# Tuning a minibinder against a Halanaerobium acetyltransferase

The target is a GNAT family acetyltransferase from an unclassified Halanaerobium, possibly just one domain of it: MNIEYLADRENDISKVVDWLYEQWGHNYEYGIDVWEKRVNNRLNKEKIPTTFIAIVDDEAVGTASIVENDMNTRKDLSPWLADVFVLESYRNRKIATKLIERILKEAKIIGIEKLYLYTREAEGFYVKKNWKIIDIVDYYGDKVTLMEYELN

The starting design is a 72-residue minibinder: MSALDYIEPDDLKGDDDQRFVANMARLRRGELSPAEVAEFLAFAREVGLDADAQVIEEYAKEEEKKKEEAQQ

Predicted complex (target, then binder):
């Protein structure tokens, strides 16, 4: 299992778009074309925004990104770990763990001092990885936990 | 958008995993009484889930904060 820049897996870009649209594209007003634009704007290396992809036996199975902005109510916070997804049939194989490790390595390379995220259900996973809870808020009808990670 | 929307179950055994997931869902919905929160927290600590115990404590704090604000 390898973690690669999505920029180096151009044939997998549409798969990542499909995953994120299916996972978070409940508002059809934005459509899949908006997600296509977002993902294609995240193909930097050693610069925000950037996307990583997890590969098992040459197959894309998961993704995670560093982006400038995520919560539109907290534009004062930047940058963010966002859009973390692993195919259901590949869960419980520590793929998300490896994706997060690669994100933190990239964050250090870029010179990021603090990284943010919000999550609906994965609070414990991130606390176990030394992320700190900084708030629990209502966000577009969901209760979400806002978290931070401080890099050395 | 959201960073990971599932629980990695490598920290729990079978029936305890289902009990934990169910109680977390109820906790997030505000459906646990203070006594039930205390029992759930004790359970998490007893089975060695210290990170999740911290999450449970943070939800309890948020619930108390909302209660105090509603009484002002």
């Amino acid at each position: 299992m390898n973690i690669e820049y999505l920029a180096d897996r151009e044939n997998d870009i549409s798969k990542v778009v499909d995953w994120l649209y299916e996972q978070w594209g409940h508002n059809y007003e934005y459509g899949i074309d908006v997600w296509e634009k977002r993902v294609n704007n995240r193909l930097n290396k050693e610069k925000i925004p950037t996307t990583f992809i997890a590969i098992v036996d040459d197959e894309a199975v998961g993704t995670a990104s560093i982006v400038e902005n995520d919560m539109n109510t907290r534009k004062d916070l930047s940058p963010w770990l966002a859009d973390v997804f692993v195919l259901e049939s590949y869960r419980n194989r520590k793929i998300a763990t490896k994706l997060i490790e690669r994100i933190l390595k990239e964050a250090k390379i870029i010179g990021i001092e603090k990284l943010y995220l919000y999550t609906r259900e994965a609070e414990g996973f991130y606390v176990k990885k030394n992320w700190k809870i900084i708030d629990i808020v209502d966000y577009y009808g969901d209760k979400v936990t806002l978290m931070e990670y401080e890099l050395n | 958008m959201s960073a990971l929307d599932y629980i990695e179950p490598d920290d729990l055994k079978g029936d305890d995993d289902q009990r934990f997931v169910a109680n977390m869902a109820r906790l997030r919905r505000g459906e646990l009484s203070p006594a039930e929160v205390a029992e759930f927290l004790a359970f998490a600590r007893e089975v060695g889930l210290d990170a999740d115990a911290q999450v449970i404590e943070e939800y309890a704090k948020e619930e108390e904060k909302k209660k105090e604000e509603a009484q002002q």

The site runs from the target's W24 and W35, past the stretch from L81 to K94 and a strand carrying L117 and Y118, to a helix spanning E123 to K129 and the strands beside it. The binder meets it with an extended N-terminal loop and the first and third of its three helices.

Every structure and outcome here is a computational prediction, and nothing has been measured in an assay. Each round makes one mutation in the running best and compares the two designs.

## The N-terminal loop and the first two helices

Does P9L, in the binder's N-terminal loop, compromise binding? Yes, predicted binding suffers badly. The proline rests against the target's N92, but with leucine the binder cannot be placed on the target with any confidence. Proline restricts the backbone, so it may be holding this long loop in a useful shape. The starting design remains the running best.

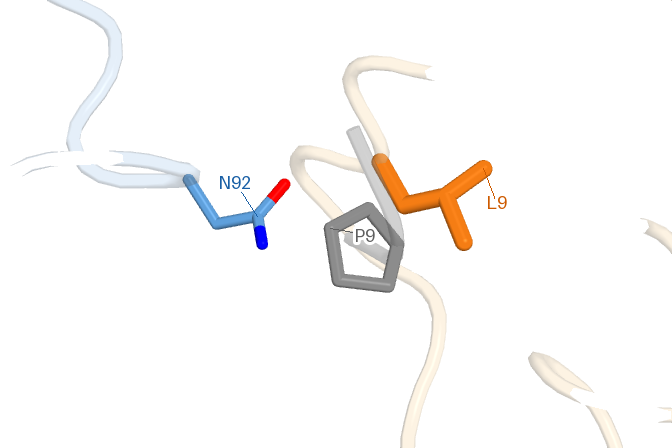
P9L beside the target's N92, with the old side chain in gray, the new one in orange and target residues in blue. The close-ups each come from a single predicted structure, whose polar contacts are dashed; a bond that most other predictions lack is treated as absent in the text.

Would L41V, in the second helix, improve affinity for the target? Yes, predicted affinity rises sharply. Neither side chain makes lasting contact with the target, and the differences all appear elsewhere. The binder's D11 gains a salt bridge to the target's K94 and packs against F125, while the binder's L12 settles on G124. A few contacts go, including a hydrogen bond from the binder's R28 to the target's E121 backbone.

The smaller valine may adjust how the helices pack and present the loop, though the contacts cannot establish that. L41V joins the running best.

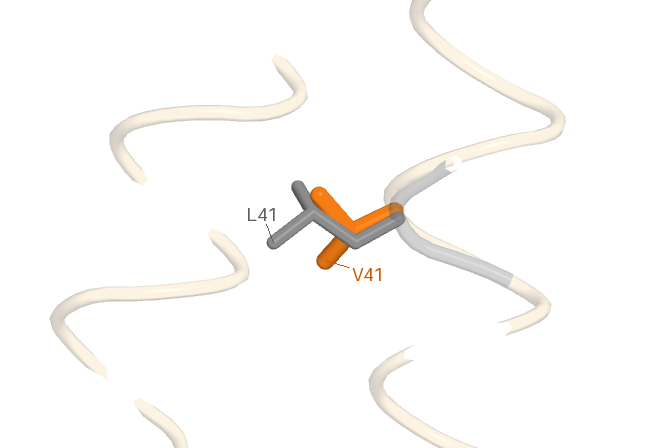
L41V, with the old binder laid onto the new pose and no target residue close enough to draw.

Does F20M, in the first helix, make the association less stable? Yes, the modelled association is far less stable. The phenylalanine lies across the target's E123, G124 and V127, whereas the methionine variant has no dependable pose. Glycine leaves an open patch on a helix, which a broad, flat ring probably covers better than a flexible chain. F20 stays.

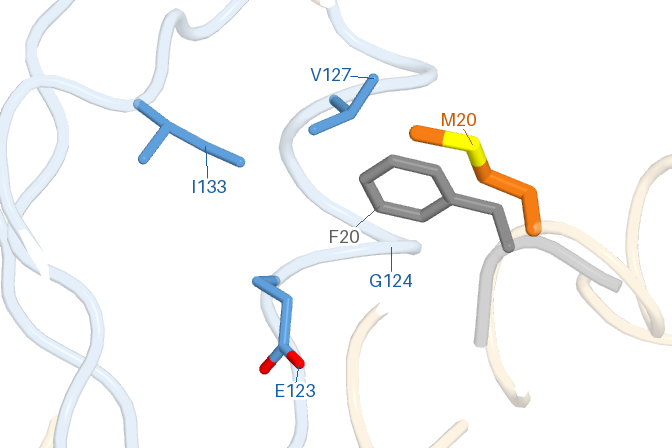
F20M near the target's E123, G124, V127 and I133.

## Around the target's E121

Does I7Q, back in the loop, weaken binding? It doesn't; it is predicted to strengthen it. Isoleucine only brushes the target's E121, while glutamine forms a hydrogen bond to that residue's backbone. Next door, the binder's E8 gains a hydrogen bond to the target's N92 backbone and packs against F125, and the binder's A3 reaches L81.

An amide can satisfy an exposed backbone group as a hydrocarbon cannot, which likely helps secure the loop. The running best now carries L41V/I7Q.

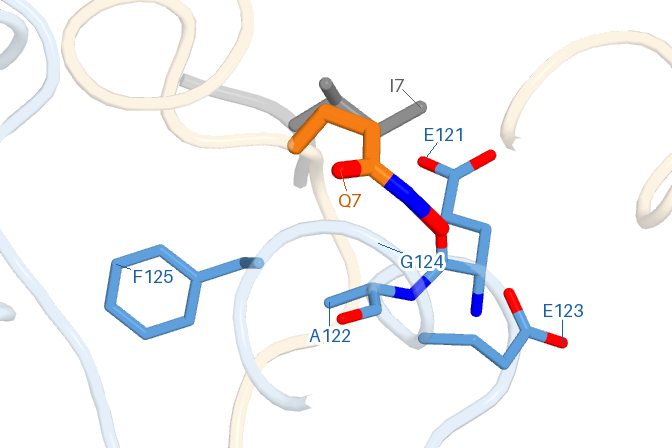
I7Q alongside the target's E121 through F125.

Can R28E, in the first helix, raise the binder's affinity? No, computed affinity drops steeply. The arginine forms a salt bridge with the target's E123, donates a hydrogen bond to the R120 backbone and leans on E121 and K143. With glutamate, no reliable pose emerges. Losing the long, positive side chain beside two target glutamates is the likely problem, and a negative charge could add repulsion. R28 is kept.

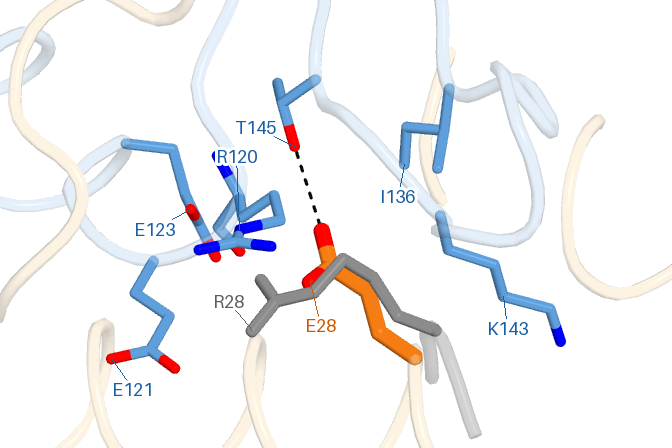
R28E among the target's R120, E121, E123 and K143.

Is the complex less stable with Q7R? Yes, it is predicted to be much less stable. Although arginine looks like a natural partner for the target's E121, it merely grazes it, and the glutamine's hydrogen bond disappears. The pose shifts: the third helix gains packing against the target's E123, V127 and K128, but the binder's E8 and D10 lose their hydrogen bonds to the backbone at N92 and K94.

This position seems to reward a well-placed hydrogen bond more than an opposite charge nearby. Q7 stays.

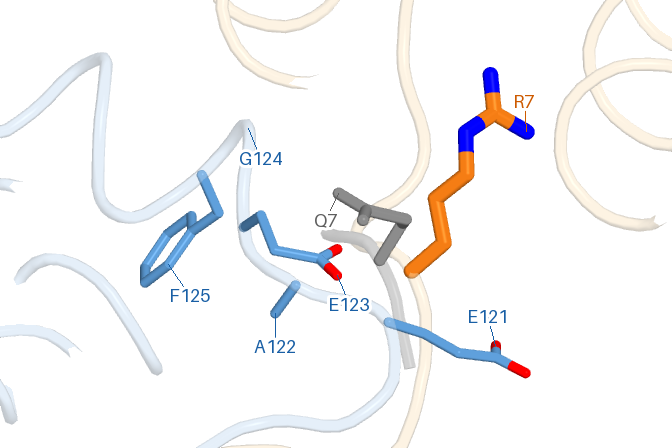
Q7R next to the target's stretch from E121 to F125.

## The loop's leucine and the third helix

Does L4Y compromise binding? Yes, the prediction is for a severe loss. The binder's leucine nestles among the target's V84, A122, F125 and Y126, with its backbone hydrogen-bonded to T119. The tyrosine variant finds no convincing position on the target. This largely hydrophobic pocket probably lacks room for a longer, rigid side chain with a polar tip. L4 is retained.

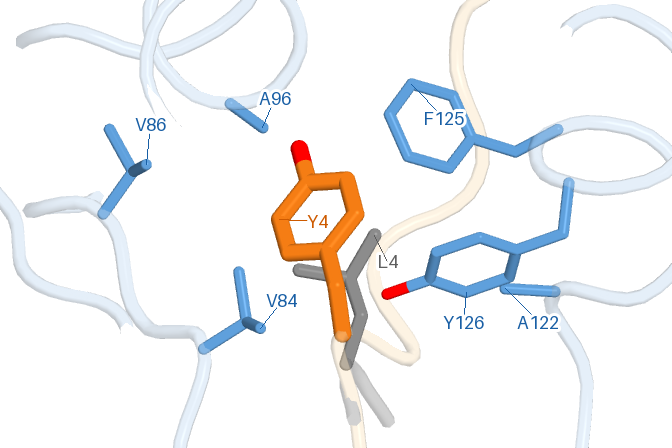
L4Y amid the target's V84, A122, F125 and Y126.

Might D52S, in the third helix, improve affinity? No, predicted affinity holds about steady. Serine, like aspartate, packs against the target's I133 and hydrogen-bonds to its backbone, so the negative charge appears dispensable. Elsewhere, the binder's V55 picks up the target's D135, while the binder's Y6 loses a hydrogen bond to the V86 backbone. With no clear gain, the running best keeps D52.

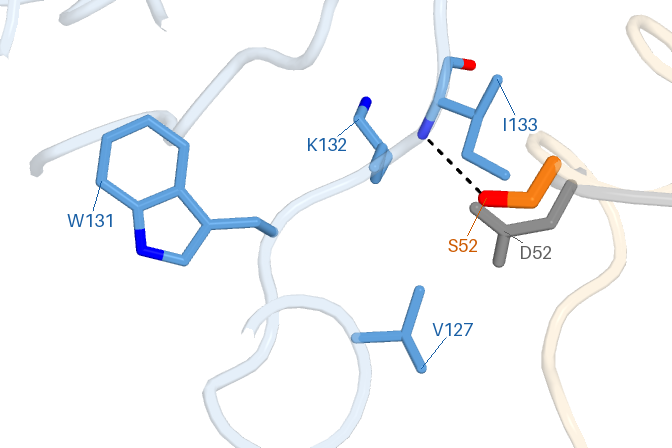
D52S near the target's V127, W131, K132 and I133.

Does L4R destabilize the association? Yes, the computed association is less stable. Arginine gives up the leucine's pocket and finds no consistent contact to replace it. Its neighbours suffer too: the binder's M1 leaves the target's W35, S2 loses its backbone pairing with D83, and A3 comes off L81.

Burying a charge is costly, and together with the tyrosine result this suggests that the pocket prefers a compact, nonpolar occupant. L4 stays.

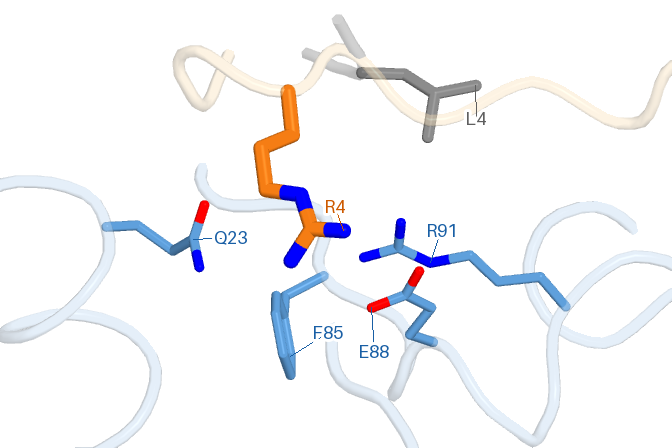
L4R, with the old binder laid onto the new pose and the target's Q23, F85, E88 and R91 drawn.

## The loop beside the target's W24 and V86

Does the conservative swap D5E harm binding? Yes, modelled binding weakens. Glutamate keeps the aspartate's hydrogen bond and packing with the target's W24, as well as its salt bridge to R120, but no longer packs against R120. The binder's S2 loses its contact with W24 and a hydrogen bond to Y118, and A3 loses L81.

New contacts from the binder's L4 and V55 evidently don't compensate. The extra methylene may nudge the start of the loop out of place, and D5 remains.

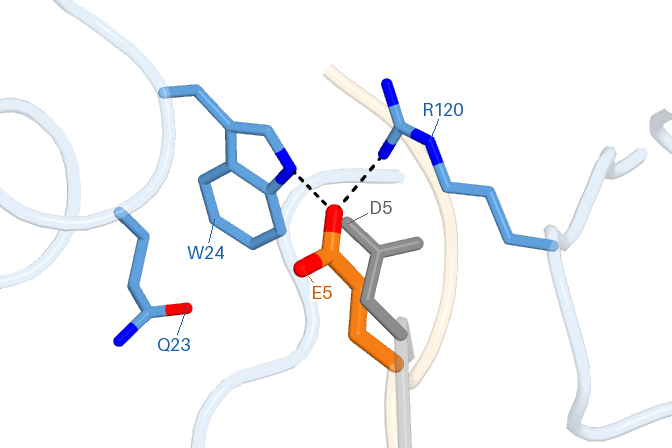
D5E with the target's Q23, W24 and R120.

Would Y6F give the binder higher affinity? No, predicted affinity falls a long way. Phenylalanine still packs against the target's R91 and also rests on V86, but it lacks the hydroxyl that bonds to the V86 backbone. The binder's M1 also loses its backbone pairing with the target's D83, and A3 loses its packing on L81 and its hydrogen bond to Y126.

The hydroxyl may help align the loop. However, D52S lost the same V86 bond at no evident cost, so that bond alone is unlikely to explain the drop. Y6 is kept.

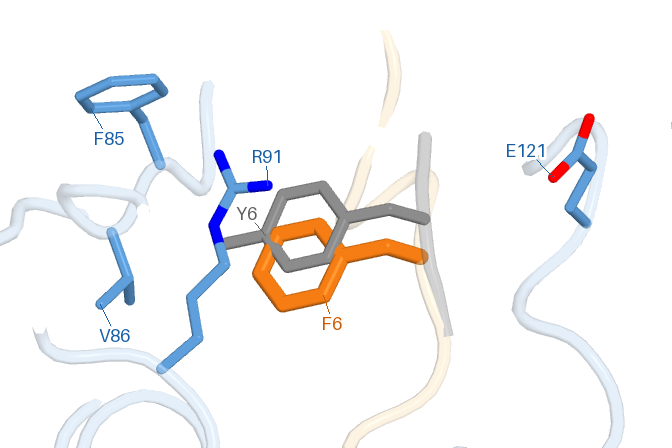
Y6F near the target's F85, V86, R91 and E121.

## Where the binder's helices meet the target

Does A51D, in the third helix, make the complex less stable? Yes, predicted stability is far lower. In the running best, this alanine has no persistent contact with the target. Aspartate just skims the target's K128 without forming a salt bridge, and the binder's distant A3 loses its hydrogen bond to Y126.

These small differences don't explain so large an effect. One possibility is that aspartate, a poorer helix former, disturbs the binder's own structure. A51 stays.

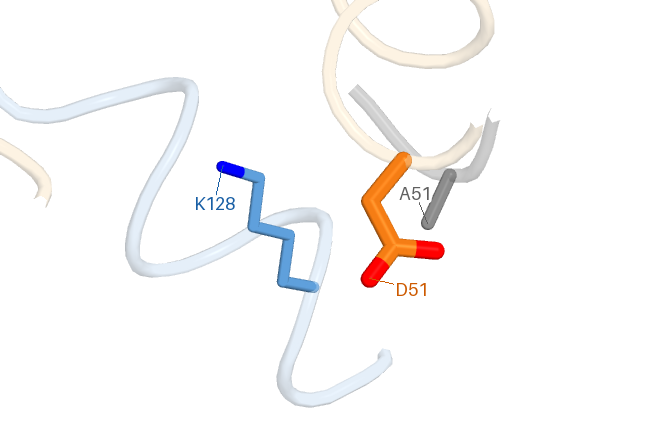
A51D by the target's K128, with the old binder laid onto the new pose.

Does R28N compromise binding? Yes, binding is predicted to be heavily impaired. No trustworthy pose remains, where arginine had engaged the target's R120, E121, E123 and K143. Asparagine is neutral, so repulsion cannot be the whole story behind the earlier R28E result. Both replacements lack arginine's reach and positive charge, which seem to be what this spot needs. R28 is retained.

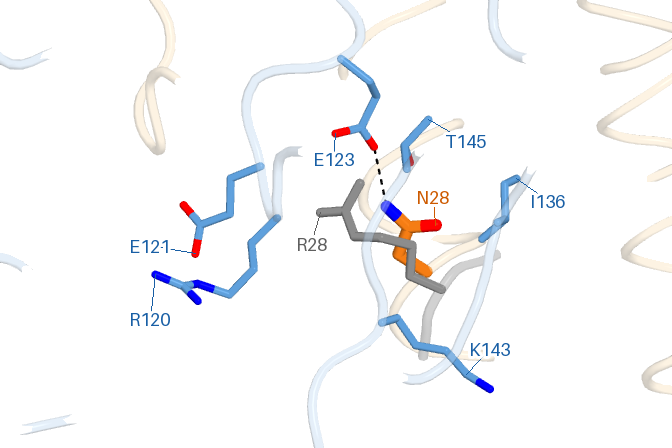
R28N facing the target's R120, E121, E123 and K143.

Could F20R improve affinity? No, computed affinity is much lower. As with methionine, the binder has no credible pose once the ring over the target's E123, G124 and V127 is gone. Any attraction between arginine and E123 apparently cannot replace a flat hydrophobic surface. The running best keeps F20.

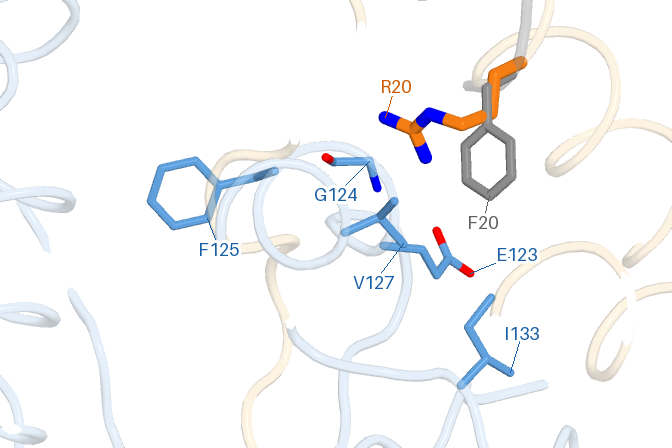
F20R laid onto the earlier design's pose, near the target's E123, G124, F125 and V127.

## The two ends of the binder

Is the association less stable with A3Y? Yes, the modelled association loses stability. Alanine tucks against the target's L81, L117 and Y126, while its backbone hydrogen-bonds to Y118 and Y126. Tyrosine abandons all of this and packs against W24 instead. The binder's M1 loses its hold on the target's W35 and a hydrogen bond to D83, and the binder's D5 ends up near the like-charged E121.

The ring is probably too bulky for a spot where the two backbones lie so close. A3 stays.

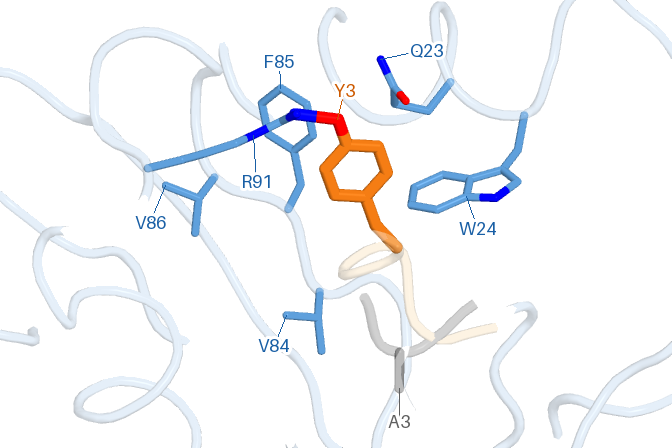
A3Y, with the old binder laid onto the new pose, near the target's Q23, W24, V84, F85, V86 and R91.

Does E63K, late in the third helix, compromise binding? No, predicted binding is essentially intact. The glutamate's salt bridge with the target's K143 gives way to two positive charges side by side, though the binder's K66 no longer sits close to K143. In the loop, the binder's A3 gains a hydrogen bond to the target's T119, and Y6 loses its bond to V86.

The salt bridge probably contributes little, as is common for exposed charge pairs. The running best keeps E63.

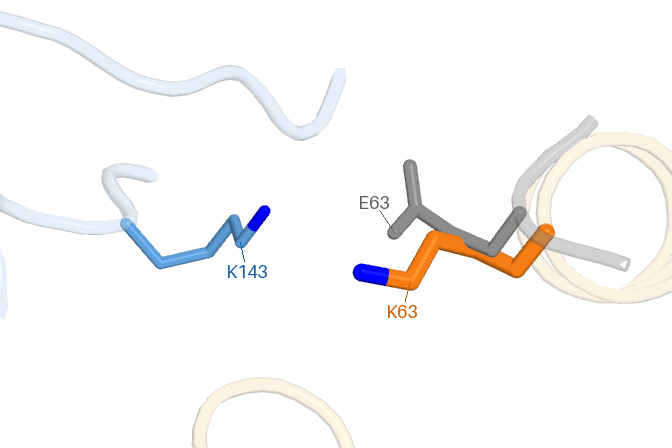
E63K opposite the target's K143.

## What this target wants from a binder

The best design overall carries L41V/I7Q. It is predicted to bind far better than the starting design, and its interface is modelled with confidence.

Its sequence is: MSALDYQEPDDLKGDDDQRFVANMARLRRGELSPAEVAEFVAFAREVGLDADAQVIEEYAKEEEKKKEEAQQ

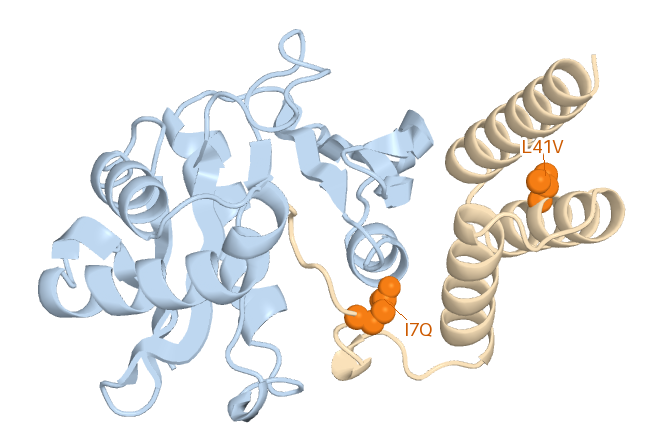
The whole complex, with the target in pale blue, the binder in pale orange and the side chains changed by L41V/I7Q as orange spheres.

The predictions favor an extended N-terminal loop that fits closely, pairing its backbone with the target's D83 and Y118. That loop does best with a small residue at position 3 and a compact hydrophobe at position 4, where leucine sits among the target's V84, A122, F125 and Y126. It also prefers a short acid at 5 for the target's W24 and R120, tyrosine at 6, glutamine at 7 for the E121 backbone, and proline at 9.

On the binder's helices, the predictions favor a flat aromatic ring at position 20, over the target's G124, and a long positive side chain at 28, against E123. Valine at 41 and alanine at 51 are preferred even without steady target contacts. Positions 52 and 63 look more forgiving, accepting serine and lysine respectively.

The changes to avoid are extra bulk at positions 3 and 4, charge in the leucine's pocket, and loss of the ring at 20 or the arginine at 28. Even conservative swaps at 5 and 6 weaken predicted binding. Placing an opposite charge near a target residue, as at positions 7, 20 and 51, appears to be a poor substitute for a side chain that fits.